# Editing a minibinder against a DUF596 domain-containing protein from Limnobaculum

Target sequence: MDQFSYDENRRIFFEVLERLIKENRLKLHKKGELFSNSLDEQLTNFHREFPKTKDEMQDGLWFYFDECPAEPVWVLEDGSLEWA

Starting minibinder: GKTEEELKAEVLEVLRKIETMTPEEIRAKVEEEAKNLPPRWAKILRKAAKSFLRFLRLQNNPDGPDEALIDYARFKGLDGINEIPPEVMEEILS

Co-folded model of the target and the binder:
């Protein structure tokens, strides 16, 4: 049994993600295109697609599937973007 | 041919091996292995490796630890959060 439940780990992921975006440390994109809709809409859409079960995460590989709707890009202190 | 479970296991094994390699070794290993994978799994391996390479780059960058933490959690899946030191996790959540 994990130290945290899957639901707790998912909640933590989104709390960290939301904080980083609000602090202008991170932006979301898909295939190089930054999302232009509101943060609330971006997080709602990501949460909707996020796997409901641990097995669907495919040992963490789900983040690299085409089905994952959002990818990160870092906002550096000089305002530039650090793409993957 | 190989089943999806076998392909997943191969990709995960490559990702485990690259954790101890230099960036140059990682790039060479990933291209070698990707040539022998179906296109979908080759893409998955390349994306995961790029994320790990970004993590390595940002570990030594004073401006980048939060991105590295997010990429680390994504690389390990949600179970990877359990490997984050408690004091770091408390700082992120505070």

All structures and binding changes described here were computed, and none was measured.

## Candidate 1

K8A + K47N + I81T was predicted to bind worse than the starting design, which remained the parent, the best design so far. Binder Lys8 (helix 1) and Lys47 (helix 3) had formed salt bridges with target Asp59 and Glu71, and both disappeared. In helix 5, threonine lost isoleucine's contact with target Asn9. The binder also shifted, making the cause harder to assign.

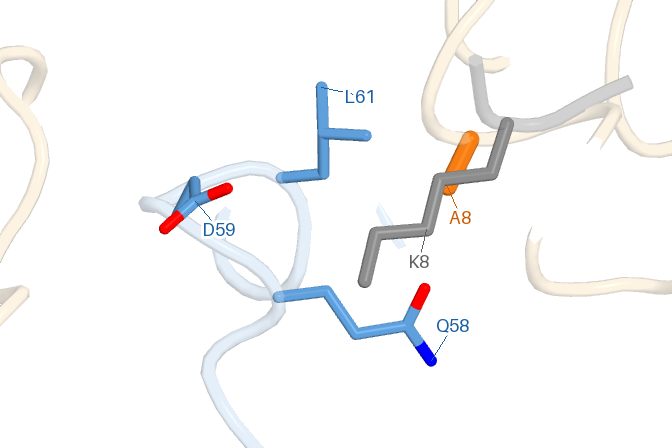
K8A beside target Gln58, Asp59 and Leu61, with the old side chain gray, the new one orange and target residues blue. In every panel, a dashed line is a polar contact in that particular model; a bond that most other predictions lack is treated as absent in the text.

## Candidate 2

D66M + A68Y + R74L, all in helix 4, was predicted to be helpful and became the parent. Binder Met66 traded aspartate's salt bridge with target Arg25 for packing against Val16, Arg19 and Leu20. Binder Leu74 kept arginine's contacts with target Phe63 and Pro72, while Tyr68 made no lasting contact. Nonpolar side chains plausibly suited this oily surface better than charged ones.

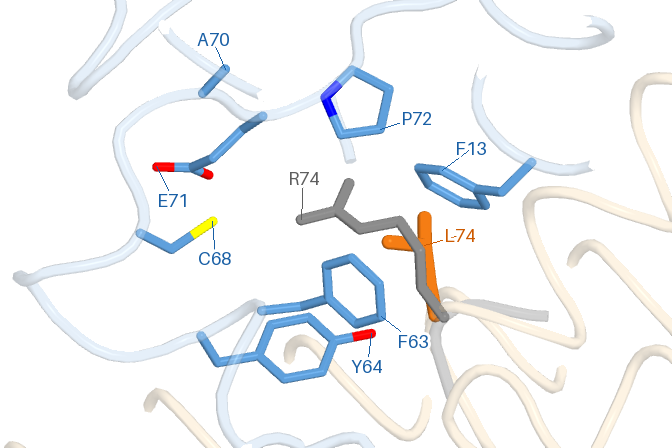
R74L among target Phe13, Phe63, Tyr64 and Pro72.

## Candidate 3

The next candidate, R57K + E67H + L69I, was predicted to bind worse and was dropped. Lysine preserved the salt bridge from helix 3 to target Glu82, and binder Ile69 added contact with target Ile12. However, binder His67 in helix 4 lost glutamate's salt bridge with target Arg25 and its packing on Leu20, a possible cause.

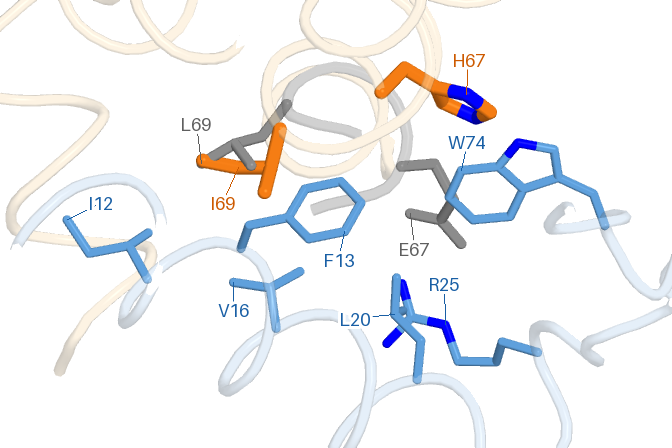
E67H + L69I near target Ile12, Val16, Leu20, Arg25 and Trp74.

## Candidate 4

On its own, D71S was predicted to be helpful, and it was carried forward. The helix 4 aspartate had rested against target Trp74, which serine only grazed. The gain may have come from no longer pressing a water-loving charge against an aromatic ring.

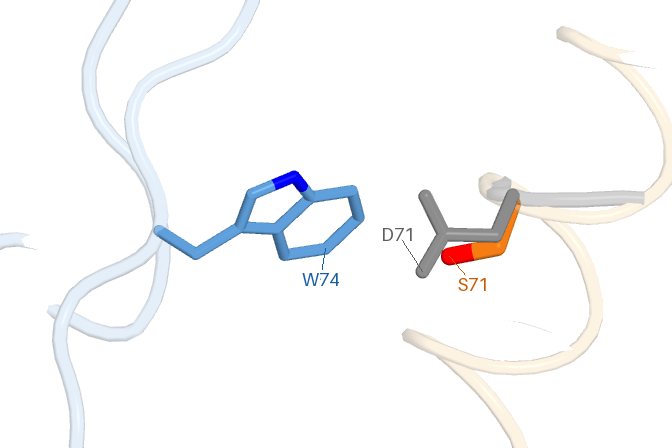
D71S beside target Trp74.

## Candidate 5

K50M + N82Y was predicted to be harmful and was discarded. Binder Lys50 in helix 3 had hydrogen-bonded to the backbone of target Trp83 and Ala84, which methionine's side chain cannot do. In helix 5, tyrosine exchanged asparagine's hydrogen bonds to target Phe4 and Asn9 for contact with Met1. Either loss could have mattered.

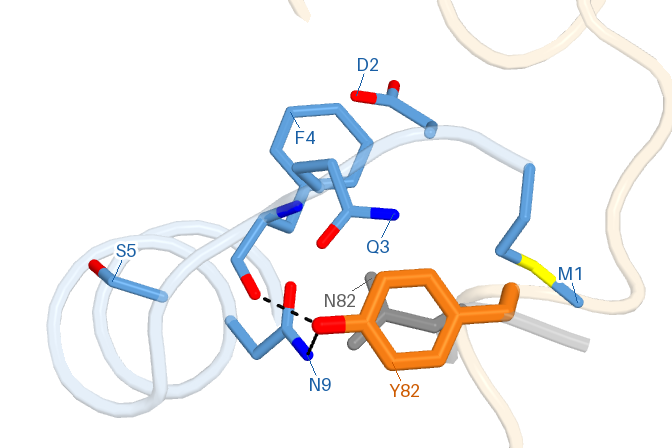
N82Y near target Met1, Phe4 and Asn9.

## Candidate 6

With W41H + M89Y, binding was predicted to be much worse, so the parent stayed. The smaller, more polar histidine in helix 3 lost tryptophan's packing on target Phe65. In helix 6, binder Tyr89 lay against target Met1 and Phe4, whereas methionine had covered Ile12. Two hydrophobic contacts were thus given up together.

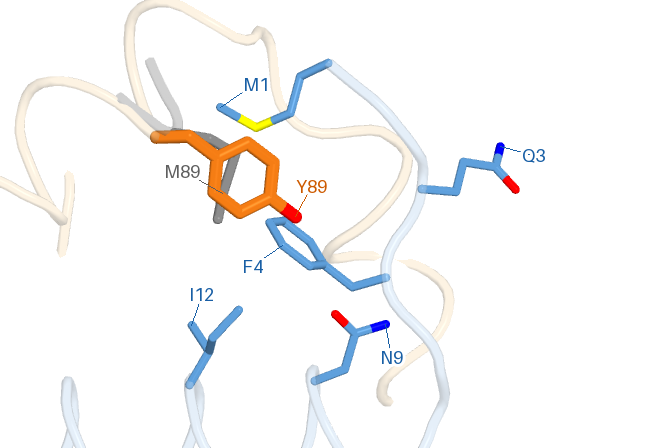
M89Y near target Met1, Phe4 and Ile12.

## Candidate 7

F55H + I70L was predicted to bind better and became the parent. Neither side chain at binder position 55 (helix 3) touched the target consistently, and Leu70 (helix 4) met target Phe13, Val16 and Trp74 just as isoleucine had. These contacts left the gain unexplained, although elsewhere binder Leu74 reached target Phe13 and binder Ile81 reached target Ile12.

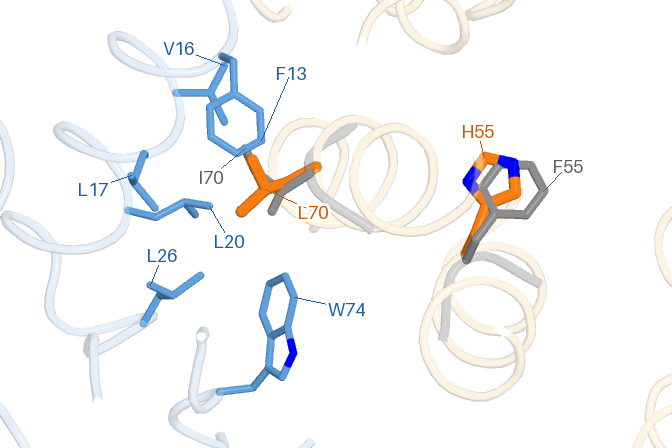
I70L + F55H, with target Phe13, Val16, Leu20 and Trp74.

## Candidate 8

L70Y was predicted to be very harmful and was not kept. Tyrosine left target Val16 and extended to Leu17, Leu20 and Leu26, while still touching Phe13 and Trp74. Its ring may have crowded this hydrophobic pocket, or buried a hydroxyl group without a partner.

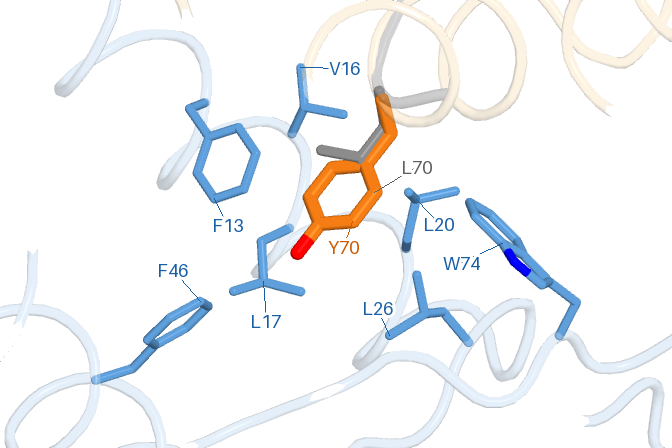
L70Y among target Phe13, Val16, Leu17, Leu20, Leu26 and Trp74.

## Candidate 9

V11F + A73M was set aside, as it was predicted to bind far worse. Binder Phe11 in helix 1 packed against target Leu61, which valine had only brushed. In helix 4, methionine touched target Phe13 as alanine had, but neighboring binder Leu74 lost that contact. The added bulk may have disturbed a close fit.

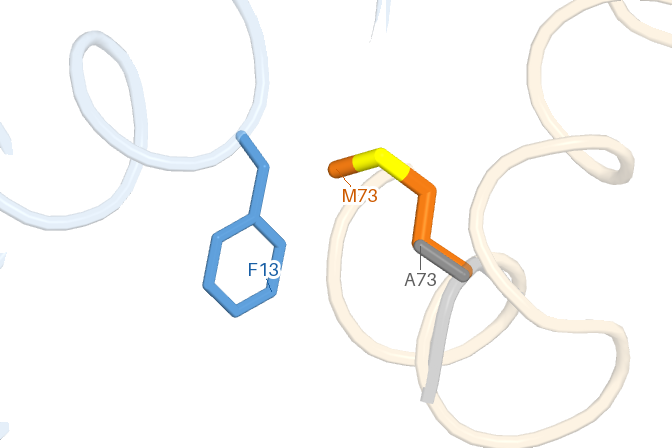
A73M beside target Phe13.

## Candidate 10

Combining K47R + A48G + L70D was predicted to be very harmful, and the parent stood. Binder Arg47 kept the salt bridge with target Glu71 and added hydrogen bonds, while Gly48 lost most of alanine's contact with target Tyr64. Binder Asp70 lost target Phe13 and Val16. A charge in that hydrophobic pocket was a likely cost, though glycine can also destabilize a helix.

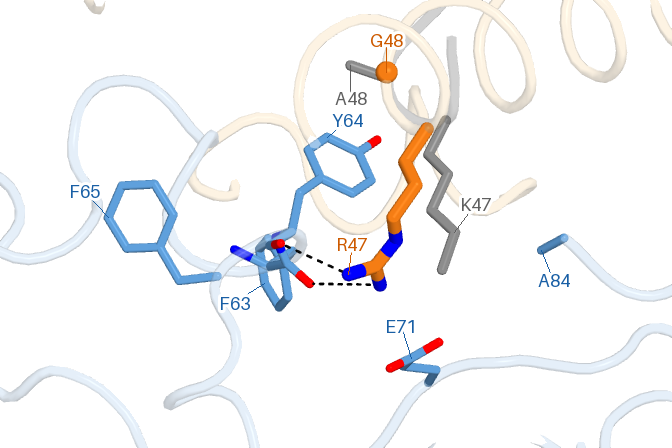
K47R + A48G near target Phe63, Tyr64 and Glu71.

## Candidate 11

K8Y + K76F + I92K was predicted to bind much worse and went no further. Binder Tyr8 kept lysine's contact with target Leu61 and hydrogen-bonded to Gln58 and Asp59. Position 76 in helix 4 stayed at the margin, while Lys92 in helix 6 lost a backbone hydrogen bond to target Arg19. Like-charge repulsion there was possible, but the contacts did not explain so large a drop.

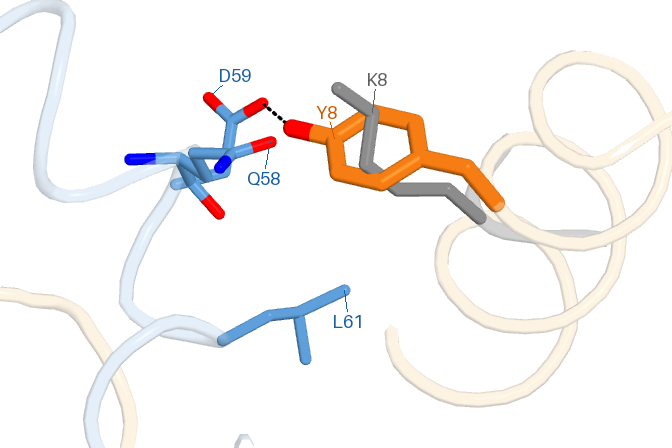
K8Y beside target Gln58, Asp59 and Leu61.

## Candidate 12

M66E + A73V was predicted to be harmless but no improvement, so the parent was retained. Binder Glu66 preserved methionine's packing on target Val16, Arg19 and Leu20 and added salt bridges with Arg19 and Arg25. Binder Val73 touched target Phe63 as well as Phe13. Position 66 apparently accepted a charge on a side chain long enough to pack, unless the two edits offset each other.

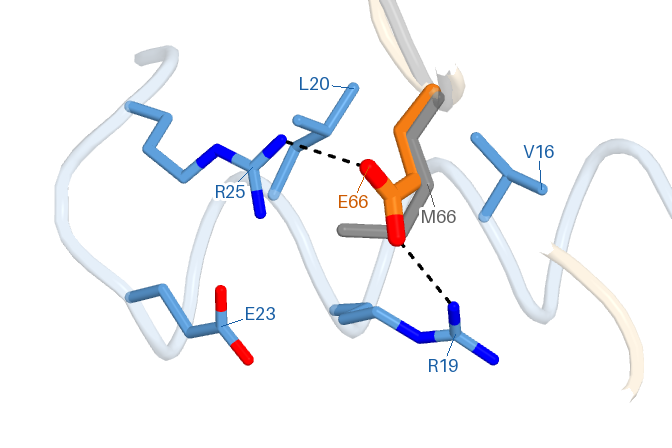
M66E near target Val16, Arg19, Leu20 and Arg25.

## Candidate 13

The single edit E67Y was predicted to be very harmful and was rejected. Tyrosine still packed on target Leu20 and Trp74, but replaced the salt bridge with Arg25 by hydrogen bonds and packing. Histidine had also lost that bridge in candidate 3, suggesting that the negative charge at binder position 67 mattered.

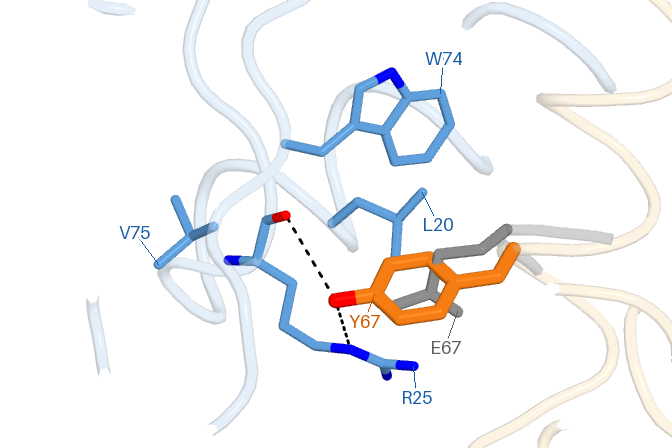
E67Y beside target Leu20, Arg25 and Trp74.

## Candidate 14

L78W was predicted to bind far worse, leaving the parent in place. Binder Leu78 in helix 5 had nestled among target Tyr6, Asn9, Arg10, Phe13, Phe50 and Met57. Tryptophan lost Phe13, Met57 and a backbone hydrogen bond to Asn9, probably because it was too large to settle into the pocket.

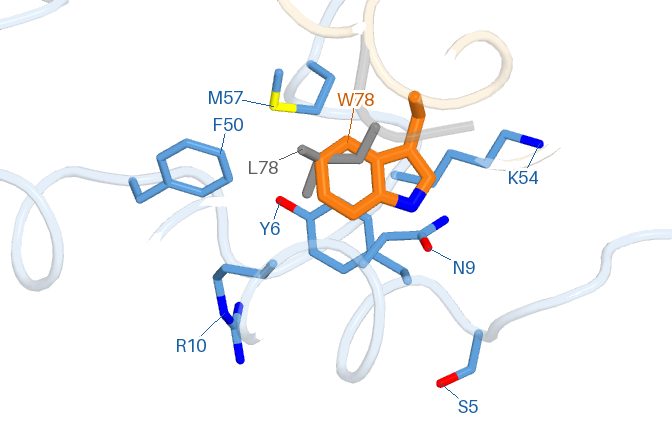
L78W among target Tyr6, Asn9, Arg10, Phe50 and Met57.

## Candidate 15

For K47Y + M66V + N82Q, the predicted harm was large, and none of the edits was kept. Binder Tyr47 replaced the salt bridge to target Glu71 with a hydrogen bond. The shorter Val66 reached only target Leu20, and binder Gln82 lost asparagine's hydrogen bonds to target Phe4 and Asn9. Any of the three could have contributed.

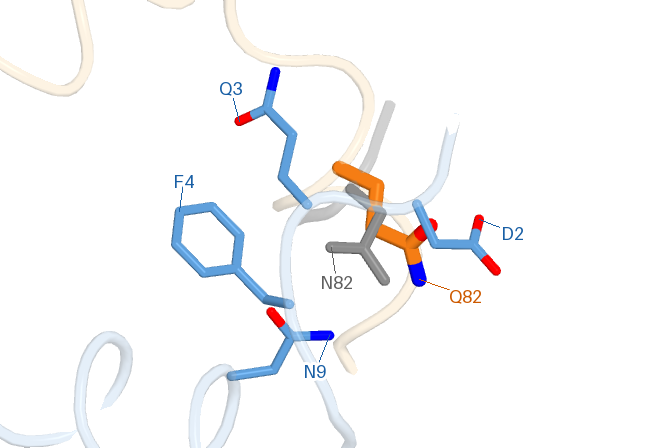
N82Q near target Asp2, Gln3, Phe4 and Asn9.

## Candidate 16

R40N + L93Y was predicted to bind about as well as the parent and did not replace it. Binder Arg40 (helix 3) had only skimmed target Phe65, and Leu93 (helix 6) had skimmed target Phe4 and Ile12, so there was probably little to lose. Tyrosine's new hydrogen bond to target Glu15 brought no evident net gain.

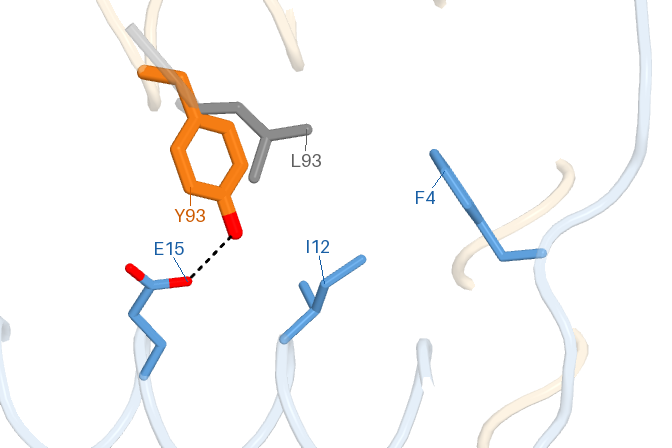
L93Y near target Phe4, Ile12 and Glu15.

## Candidate 17

K8F + R54G + L78F was predicted to bind much worse and was abandoned. Binder Phe8 lost lysine's hydrogen bond to target Gln58. In helix 3, glycine removed arginine's packing on target Trp74 and its salt bridge with Glu82. Binder Phe78 kept leucine's packing partners but lost the backbone hydrogen bond to target Asn9.

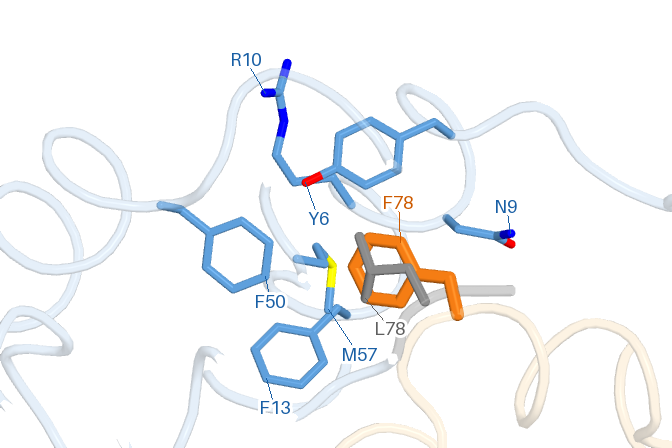
L78F among target Tyr6, Asn9, Arg10, Phe13, Phe50 and Met57.

## Candidate 18

Alone, L78F was predicted to be harmful and was not adopted. The hydrogen bond to target Asn9 vanished again, and binder Leu74 and Ile81 lost target Phe13 and Ile12, suggesting that the ring displaced its neighbors. The drop was smaller than in candidate 17, implying that K8F, R54G or both had added harm there.

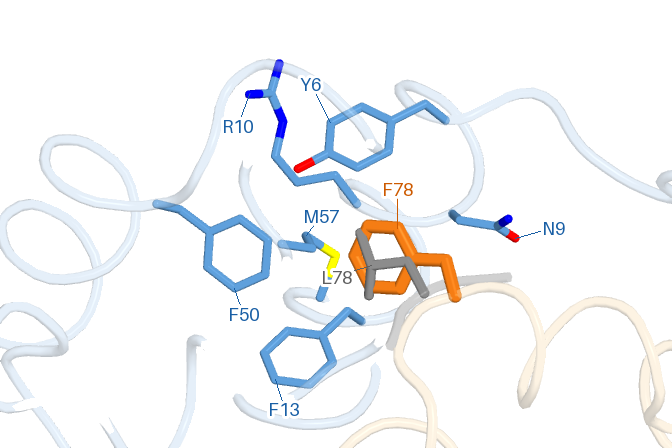
L78F within the pocket of target Tyr6, Asn9, Arg10, Phe13, Phe50 and Met57.

## What the predictions favor

Candidate 7 was the best design, carrying F55H + D66M + A68Y + I70L + D71S + R74L. It was predicted to bind far better than the starting design, with a confidently modelled interface.

Final sequence: GKTEEELKAEVLEVLRKIETMTPEEIRAKVEEEAKNLPPRWAKILRKAAKSFLRHLRLQNNPDGPMEYLLSYALFKGLDGINEIPPEVMEEILS

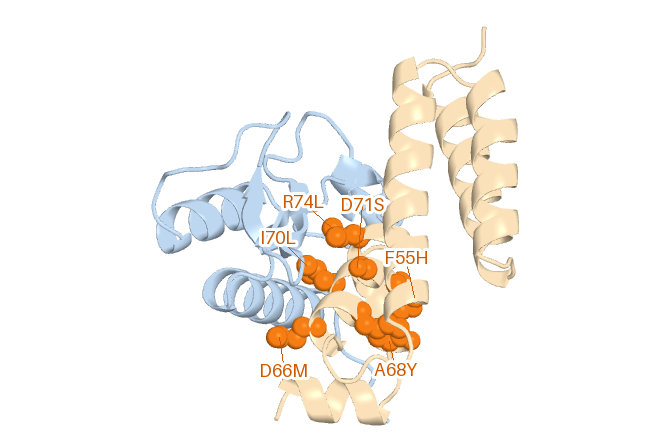
The whole final complex, with the target pale blue, the binder pale orange and the changed side chains as orange spheres.

The predictions favored medium-sized aliphatic side chains at the core: binder Leu70 against target Phe13, Val16 and Trp74, Leu78 in the pocket lined by target Tyr6, Phe50 and Met57, and, on less direct evidence, Leu74 against target Phe13 and Phe63. Binder position 71 did better with a small neutral residue, and position 66 appeared to need a long one.

Around that core, they favored an acid at binder position 67 facing target Arg25. Evidence from combined edits also supported keeping the binder's Trp41 against target Phe65, its Asn82 bonded to target Phe4 and Asn9, and its basic residues at 47, 50 and 54 facing target Glu71, the Trp83 backbone and Glu82.

The clearest changes to avoid were aromatic rings at binder positions 67, 70 and 78, and probably a charge at 70. Extra contacts alone did not ensure better predicted binding; side chains had to suit the size and charge of their sites.